Substitutions in a minibinder against a bacterial GAF domain

A leucine on one of the target's helices sits where the first and second helices of the starting binder converge. The target is a GAF domain-containing protein from Pseudomonadota, and the binder is a 66-residue minibinder. All structures and binding outcomes here are computed predictions, and none comes from an assay.

Target sequence: MTVLRDTAREIAGADGIAVVLREGEFCHYVAEDAIRPLWQGRRFRLKECLSGWAILNARSAVVPNVDTDPRLPAAAYRATSMRSVVMTPIGAPVPVAALGAYWCAWVEPGADTVQRLQALADLATAALDRLQAKPPEQIAS

Starting binder sequence: MKFKSPEELVEAALAIVERVLGGPVDPEEFFELPKRVLRVMRPDLTEEEIEEIAREMLEEIRRRRQ

Predicted starting complex, target first:
């Protein structure tokens, strides 16, 4: 049994969750848990997608309406059932991934929702920092 | 901000990390994750209590993943 995949979706109160990995100049949608299909397996250029914007700017993006936000590829979002999105970067000081939460309706994601996603992303960041840091075993003693 | 339990948050974060890395990771390598979660959710605990609870939590998670 895998770890509870829909737990992140429940925590966010979202219709979908995606994990997006930075691969060079691309975003790779490596995982999703959503009530409707997103883009699992697809790659987009960092400069042409919302996850790339979040990664490059090291900031969360809150998009109540995908049809009117210039930071995202409108045609790609119109091909999905998703209408609102929050994208939060993972990794610091230089993000390596992003966590996306998606809604099938036009909603105004509230501060609590954004904070929950940021908390998840911050925890993932801390864990990745631990794994990427070489064991310092011999440092102080 | 409220979450249901420390375990729920640790499991969600671990699942995210595994997707970023492209495979399962040993929960023992994430020992700092449960401690960080517990410090936020249970500021009443001492560091010694946090370490004990975190270790037990990781053992439980590892057991469930067999």
């Amino acid at each position: 049994m895998t770890v509870l995949r829909d737990t992140a979706r429940e925590i966010a109160g979202a219709d979908g969750i995606a994990v997006v990995l930075r691969e060079g100049e691309f975003c790779h949608y490596v995982a999703e848990d959503a009530i409707r299909p997103l883009w699992q397996g697809r790659r987009f250029r960092l400069k042409e997608c919302l996850s790339g914007w979040a990664i490059l700017n090291a900031r969360s993006a809150v998009v109540p309406n995908v049809d009117t936000d210039p930071r995202l590829p409108a045609a790609a979002y119109r091909a999905t059932s998703m209408r609102s999105v929050v994208m939060t970067p993972i990794g610091a000081p230089v993000p390596v991934a992003a966590l996306g939460a998606y809604w099938c309706a036009w909603v105004e994601p509230g501060a609590d929702t954004v904070q929950r996603l940021q908390a998840l992303a911050d925890l993932a960041t801390a864990a990745l920092d631990r794994l990427q840091a070489k064991p310092p075993e011999q440092i102080a003693s | 901000m409220k979450f249901k339990s420390p375990e729920e948050l640790v499991e969600a974060a671990l699942a995210i990390v595994e997707r970023v890395l492209g495979g399962p990771v040993d929960p023992e390598e994430f020992f700092e994750l449960p401690k960080r979660v517990l410090r936020v959710m249970r500021p009443d605990l001492t560091e010694e209590e946090i370490e004990e609870i975190a270790r037990e939590m990781l053992e439980e998670i590892r057991r469930r993943r067999q």

That leucine is target Leu123. Substitutions are always in the binder, and each variant is made from and compared with the running best, initially the starting design.

The first variant combines Ile16Val and Leu33Gln. In binder helix 1, Ile16 rests against target Leu99, Leu120 and Ala124; in helix 2, Leu33 meets target Leu123. After these substitutions, the binder is expected to bind about as before, and neither is kept. Val16 retains only target Ala124, while Gln33 touches target Leu123 and Ala127. New packing by binder Ala12 and Ala15 may offset the shorter reach of valine.

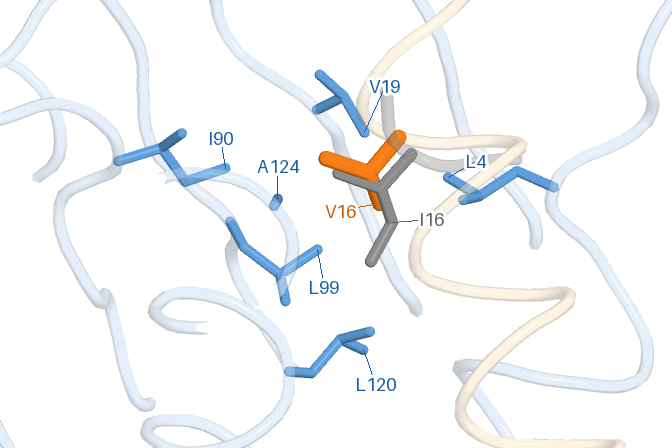
Ile16Val near target Leu99, Leu120 and Ala124, with the old side chain gray, the new one orange and target residues blue. The close-ups each come from a single predicted structure, whose polar contacts are dashed; only those that persist from model to model count as bonds in the text.

Arg19Tyr comes with Arg64Glu. Arg19, in helix 1, lies against target Val19 and Ala31, while Arg64, in helix 3, only grazes target Met1. Following the pair, the modelled complex shows essentially unchanged binding, and the running best stands. Tyr19 keeps the arginine's partners and adds target Leu4, and Glu64 has no stable contact. This nonpolar patch seems not to need a positive charge.

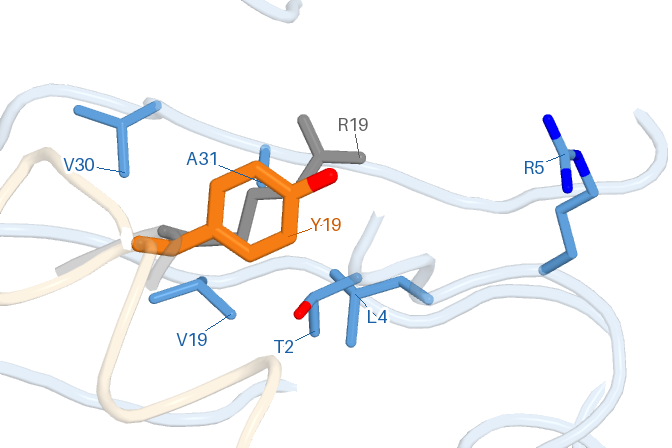
Arg19Tyr beside target Leu4, Val19 and Ala31.

Phe3Leu and Ala12Arg alter the N-terminal loop and helix 1. Phe3 leans on target Ile11 and Arg116, and Ala12 lightly brushes target Thr7, Ala8, Ile11 and Leu120. With both, predicted binding comes out weaker than for the running best, and they are dropped. The binder cannot be placed reliably, so contacts offer no explanation. Arginine may be too large here, or the aromatic ring may be missed.

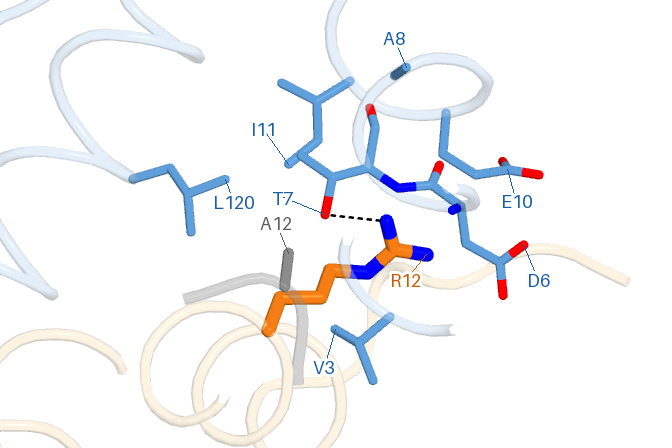
Ala12Arg among target Thr7, Ala8, Ile11 and Leu120.

Val20Ile is a single substitution in helix 1, where valine touches target Ala97 and Leu128. This variant's predicted affinity increases greatly, and it becomes the running best. Ile20 keeps those partners and also reaches target Ile90. Elsewhere, binder Ile16, Phe30 and Leu33 pick up target Val19, Arg130 and Ala126, respectively. The extra carbon probably fills hydrophobic space between the target's strands and helix that valine leaves open.

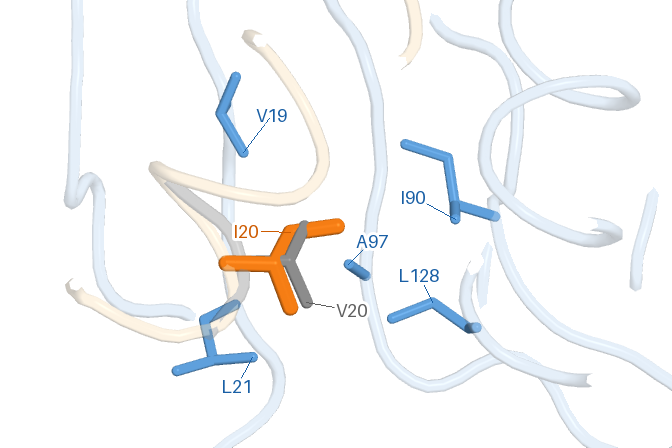
Val20Ile with target Ile90, Ala97 and Leu128.

Leu9Met and Ala15Asp both fall in helix 1. In the running best, Leu9 touches target Ile11, and Ala15 has no consistent partner. Under these substitutions, computed affinity goes up, and both are carried forward. Met9 spans target Ile11, Ala119, Leu120 and Leu123, while Asp15 forms a salt bridge with target Arg5. Flexible methionine may fit better between the target helices, and the charge pairing may help, but their contributions are not separated.

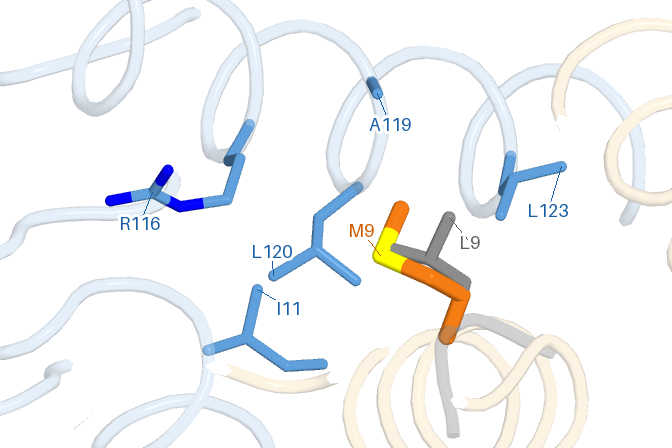
Leu9Met with target Ile11, Ala119, Leu120 and Leu123.

Arg19Lys is paired with Phe30Tyr. Arg19 hydrogen-bonds to the backbone of target Met1 and Val3, and Phe30, in the loop before helix 2, lies against target Ala127, Arg130 and Leu131. With these introduced, predicted affinity falls sharply, and both are discarded. Lys19 still packs against the target's N-terminus but loses the hydrogen bonds, and Tyr30 keeps only target Leu131. Binder Leu33 also loses target Ala126 and Ala127. The added hydroxyl may unsettle packing along this helix, though lysine could share the blame.

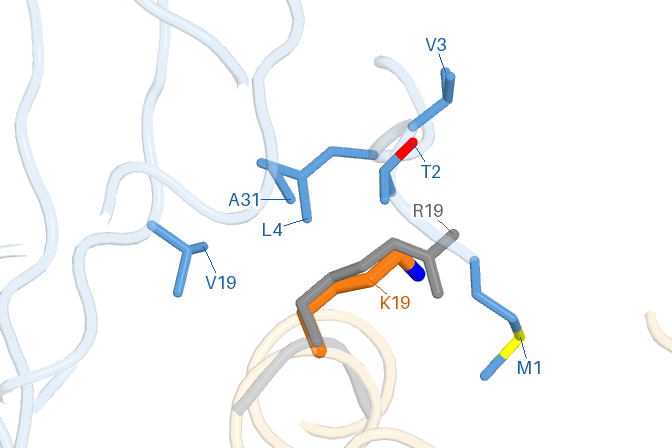
Arg19Lys near target Met1, Thr2, Val3, Leu4 and Ala31.

Glu8Tyr and Leu33Phe introduce aromatic rings. Glu8, in helix 1, touches target Thr7 and sits near the like charge of target Glu10; Leu33 covers target Leu123, Ala126 and Ala127. After this change, the binder is predicted to bind much more loosely, and the running best stays. Both rings keep their predecessors' packing partners, while binder Phe30 loses target Arg130 and binder Val25 gains target Leu131. These shifts do not explain so large a drop.

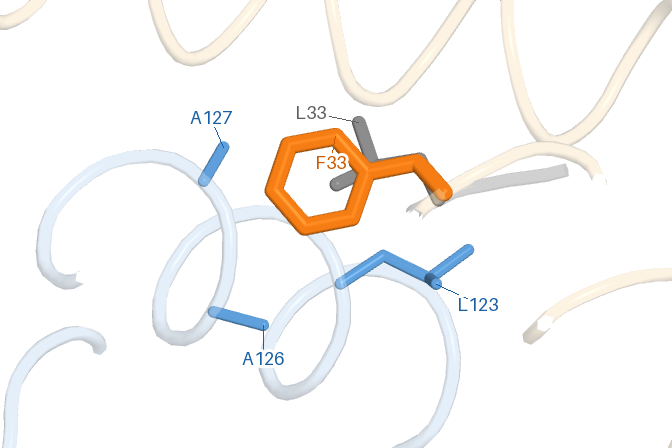
Leu33Phe against target Leu123, Ala126 and Ala127.

Ala12Asp accompanies Arg19Gln. Ala12 rests on target Thr7 and Ala8, and Arg19 holds the target's N-terminal backbone. Following these substitutions, the complex shows about the same predicted binding, and neither is retained. Asp12 makes a salt bridge with target Arg5 and touches target Ala8 and Leu120, while Gln19 hydrogen-bonds to the backbone of target Thr2. The cost of drawing a carboxylate out of water may cancel the benefit of the new bridge.

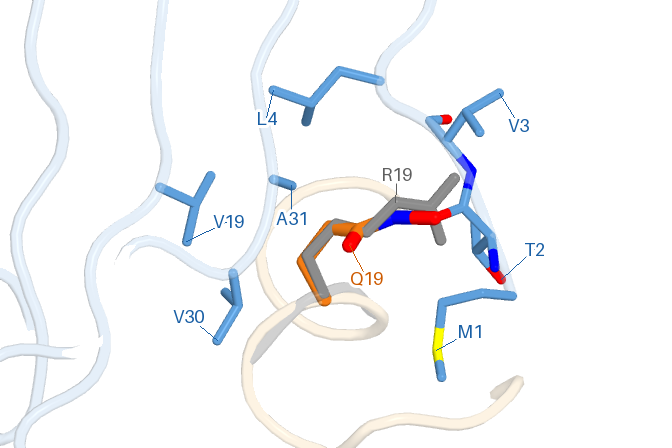
Arg19Gln near target Thr2, Leu4, Val19 and Ala31.

Phe3Arg is combined with Leu33Val. Phe3 now has no lasting contact, whereas Leu33 still covers target Leu123, Ala126 and Ala127. With this pair, computed binding comes out weaker than for the running best, and the variant is set aside. Arg3 finds no partner, Val33 loses target Ala126, and binder Glu29 and Phe30 lose target Arg130. Valine's shorter reach and lower helix propensity may matter, as may added positive charge in the loop near target Arg116.

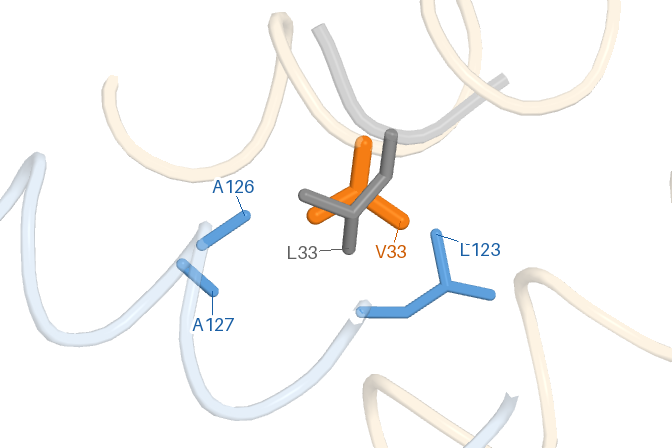
Leu33Val against target Leu123, Ala126 and Ala127.

Glu11Ser and Arg19Ala shorten side chains in helix 1. Glu11 forms a salt bridge with target Arg5, and Arg19 has its backbone hydrogen bonds plus packing against target Met1, Thr2 and Ala31. The variant's predicted affinity increases, making it the running best. Ser11 only skims target Thr7, and Ala19 rests on target Val19. Binder Ile16 gains target Ala124, and binder Arg65 meets target Arg5. Smaller side chains may let the helix settle better, though the contacts give no clear reason.

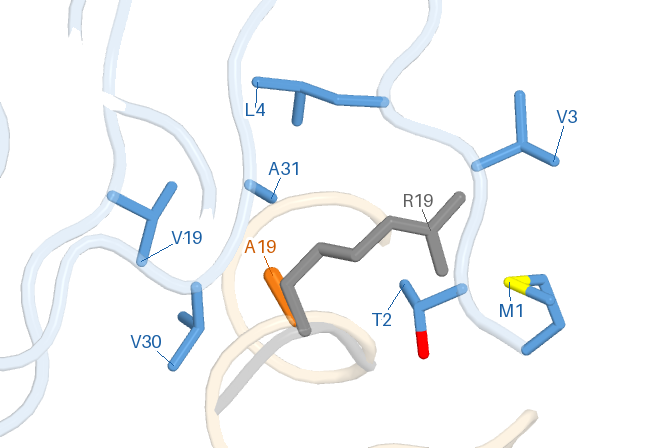
Arg19Ala near target Met1, Thr2, Val3, Val19 and Ala31.

Glu18Ile and Arg65Glu change helices 1 and 3. Glu18 makes glancing contact with target Thr2 and Arg5, and Arg65 lies against that arginine despite their like charges. Under these substitutions, modelled affinity goes down steeply, and neither is kept. Ile18 scarcely reaches target Thr2, Glu65 has no stable partner, and binder Asp15 loses its packing against target Arg5. Removing an acid near that arginine and leaving isoleucine exposed may be costly, but the charge reversal could also contribute.

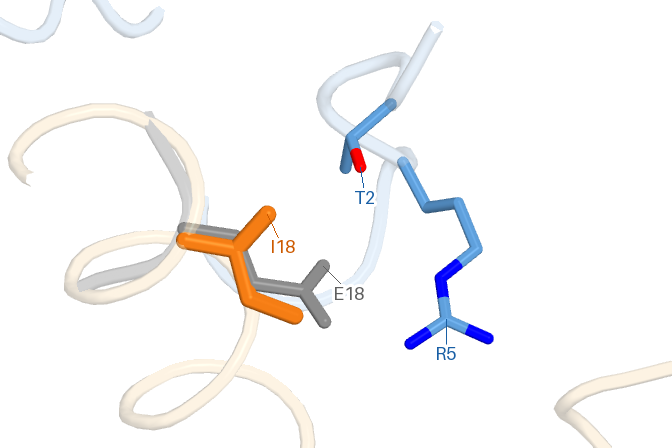
Glu18Ile beside target Thr2 and Arg5.

Glu32Pro alone replaces a helix 2 residue with no persistent target contact. With proline introduced, predicted affinity falls a long way, so glutamate stays. Pro32 touches target Arg130, but binder Leu33 loses target Ala126 and Ala127, and binder Leu21 shifts from target Leu131 to Leu128. Proline restricts the backbone and lacks an amide hydrogen, so it plausibly moves the neighboring leucine out of position.

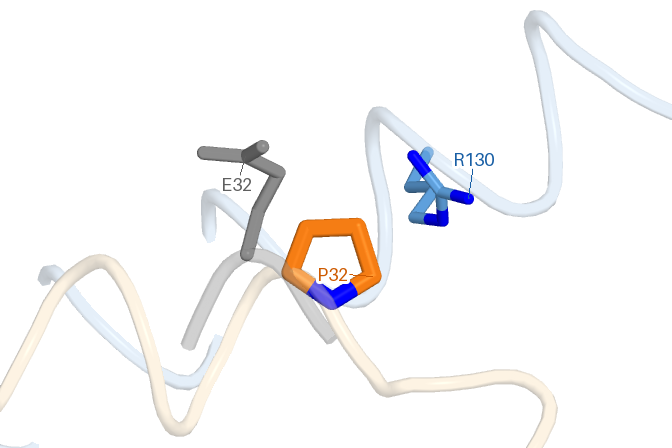
Glu32Pro beside target Arg130.

Phe3Glu and Lys4Pro sit together in the N-terminal loop, where Phe3 now touches target Ala119 and Lys4 touches target Ile11. After both, the binder is predicted to bind more tightly, and this becomes the running best. Glu3 forms a salt bridge with target Arg116, Pro4 nestles against target Ile11 and Arg116, and binder Met1 also reaches that arginine. Charge complementarity and a stiffer loop are both plausible causes.

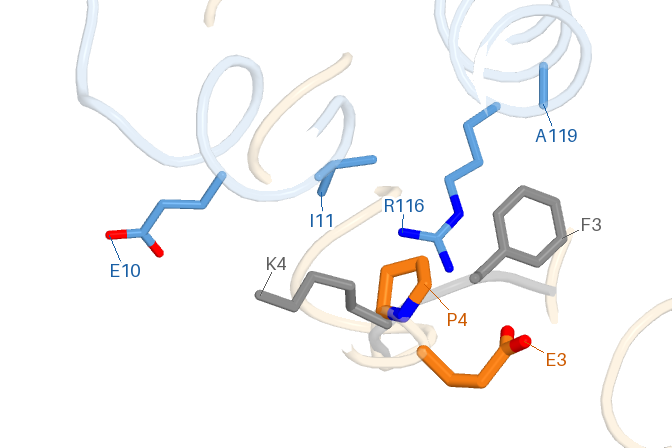
Lys4Pro and Phe3Glu with target Glu10, Ile11, Arg116 and Ala119.

Glu8Asp shortens an acidic side chain that touches target Thr7. Following this substitution, the modelled complex shows roughly unchanged binding, and Glu8 remains. Asp8 keeps target Thr7 and adds target Ile11, so either acid appears to fit here.

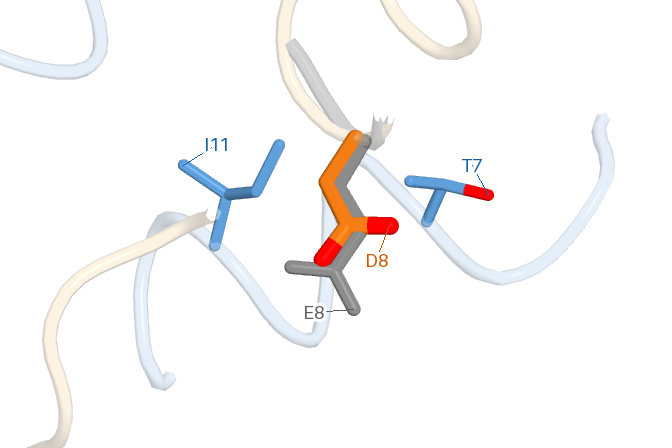
Glu8Asp beside target Thr7 and Ile11.

Ile16Leu and Leu21Ala both lie in helix 1. Ile16 contacts target Val19, Leu99 and Ala124, and Leu21 contacts target Leu131. With these, predicted binding comes out about equal to the running best, which is retained. Leu16 trades target Val19 for Leu120, and Ala21 hardly reaches target Leu131. Binder position 16 seems to accept several aliphatic shapes, and bulk at position 21 may be dispensable, unless the effects cancel.

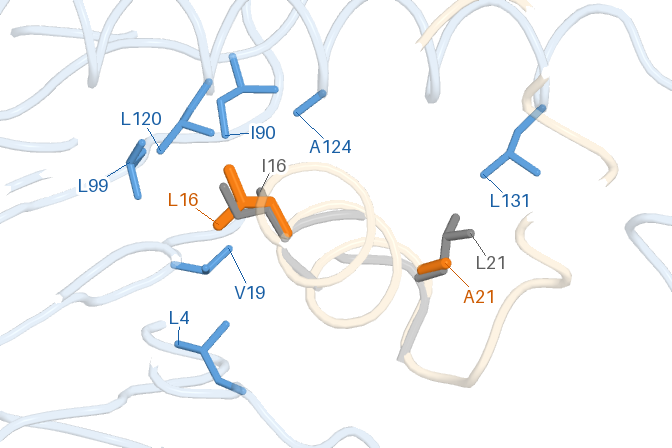
Ile16Leu and Leu21Ala with target Val19, Leu99, Leu120, Ala124 and Leu131.

Lys2Leu and Glu3Ser alter loop residues that hold target Arg116, Lys2 through a backbone hydrogen bond and Glu3 through a salt bridge. The variant's computed affinity is maintained, and it is not adopted. Leu2 preserves the backbone bond, Ser3 only grazes the arginine, and binder Met1 gains target Ile11. The salt bridge therefore looks nonessential, which hints that Pro4 matters in the earlier gain, although no variant isolates it.

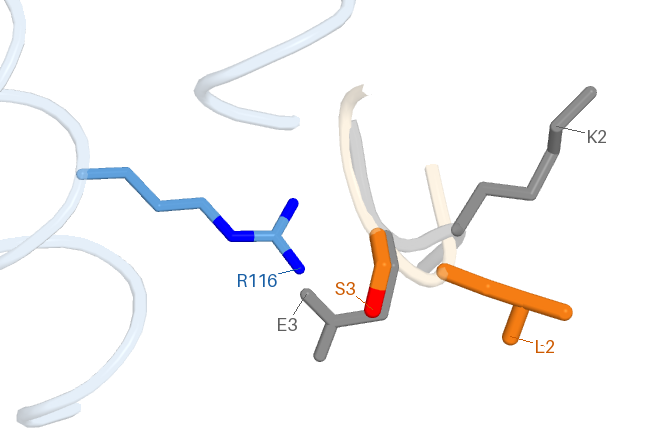
Lys2Leu and Glu3Ser beside target Arg116.

The overall best design carries Phe3Glu, Lys4Pro, Leu9Met, Glu11Ser, Ala15Asp, Arg19Ala and Val20Ile. It is predicted to bind far better than the start, and its interface is modelled with confidence.

Final binder sequence: MKEPSPEEMVSAALDIVEAILGGPVDPEEFFELPKRVLRVMRPDLTEEEIEEIAREMLEEIRRRRQ

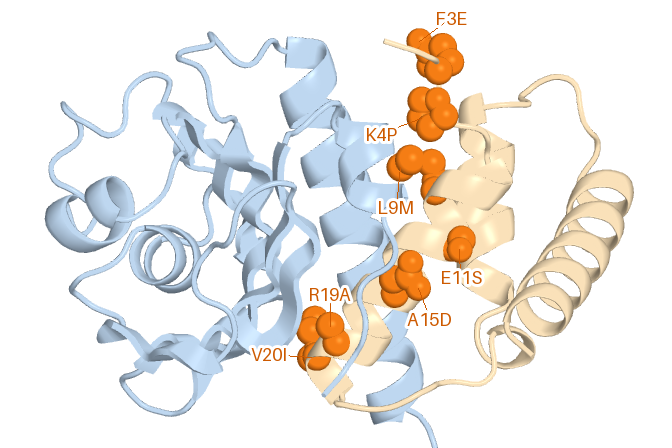
The whole final complex, with the target pale blue, the binder pale orange and side chains that differ from the start as orange spheres.

The predictions favor a binder with a closely fitted hydrophobic face on helix 1. The clearest preference is isoleucine at binder position 20, reaching target Ile90, Ala97 and Leu128. Supporting it are binder Met9 between target Ile11 and Leu123, an aliphatic residue at position 16, and binder Phe30 and Leu33 along the target helix from Leu123 to Leu131. At the edges, they favor binder Asp15 and Glu18 facing target Arg5, small residues at binder positions 11 and 19, and binder Pro4 near target Arg116, preceded by glutamate or serine. Most of these preferences rest on paired substitutions.

The clearest thing to avoid in the binder is proline at position 32. Large predicted losses also accompany Lys19 with Tyr30, Tyr8 with Phe33, and Ile18 with Glu65, and more moderate ones accompany Leu3 with Arg12 and Arg3 with Val33. Overall, the predictions favor filling the hydrophobic space beside target Ile90 while leaving the packing around binder Phe30 and Leu33 undisturbed.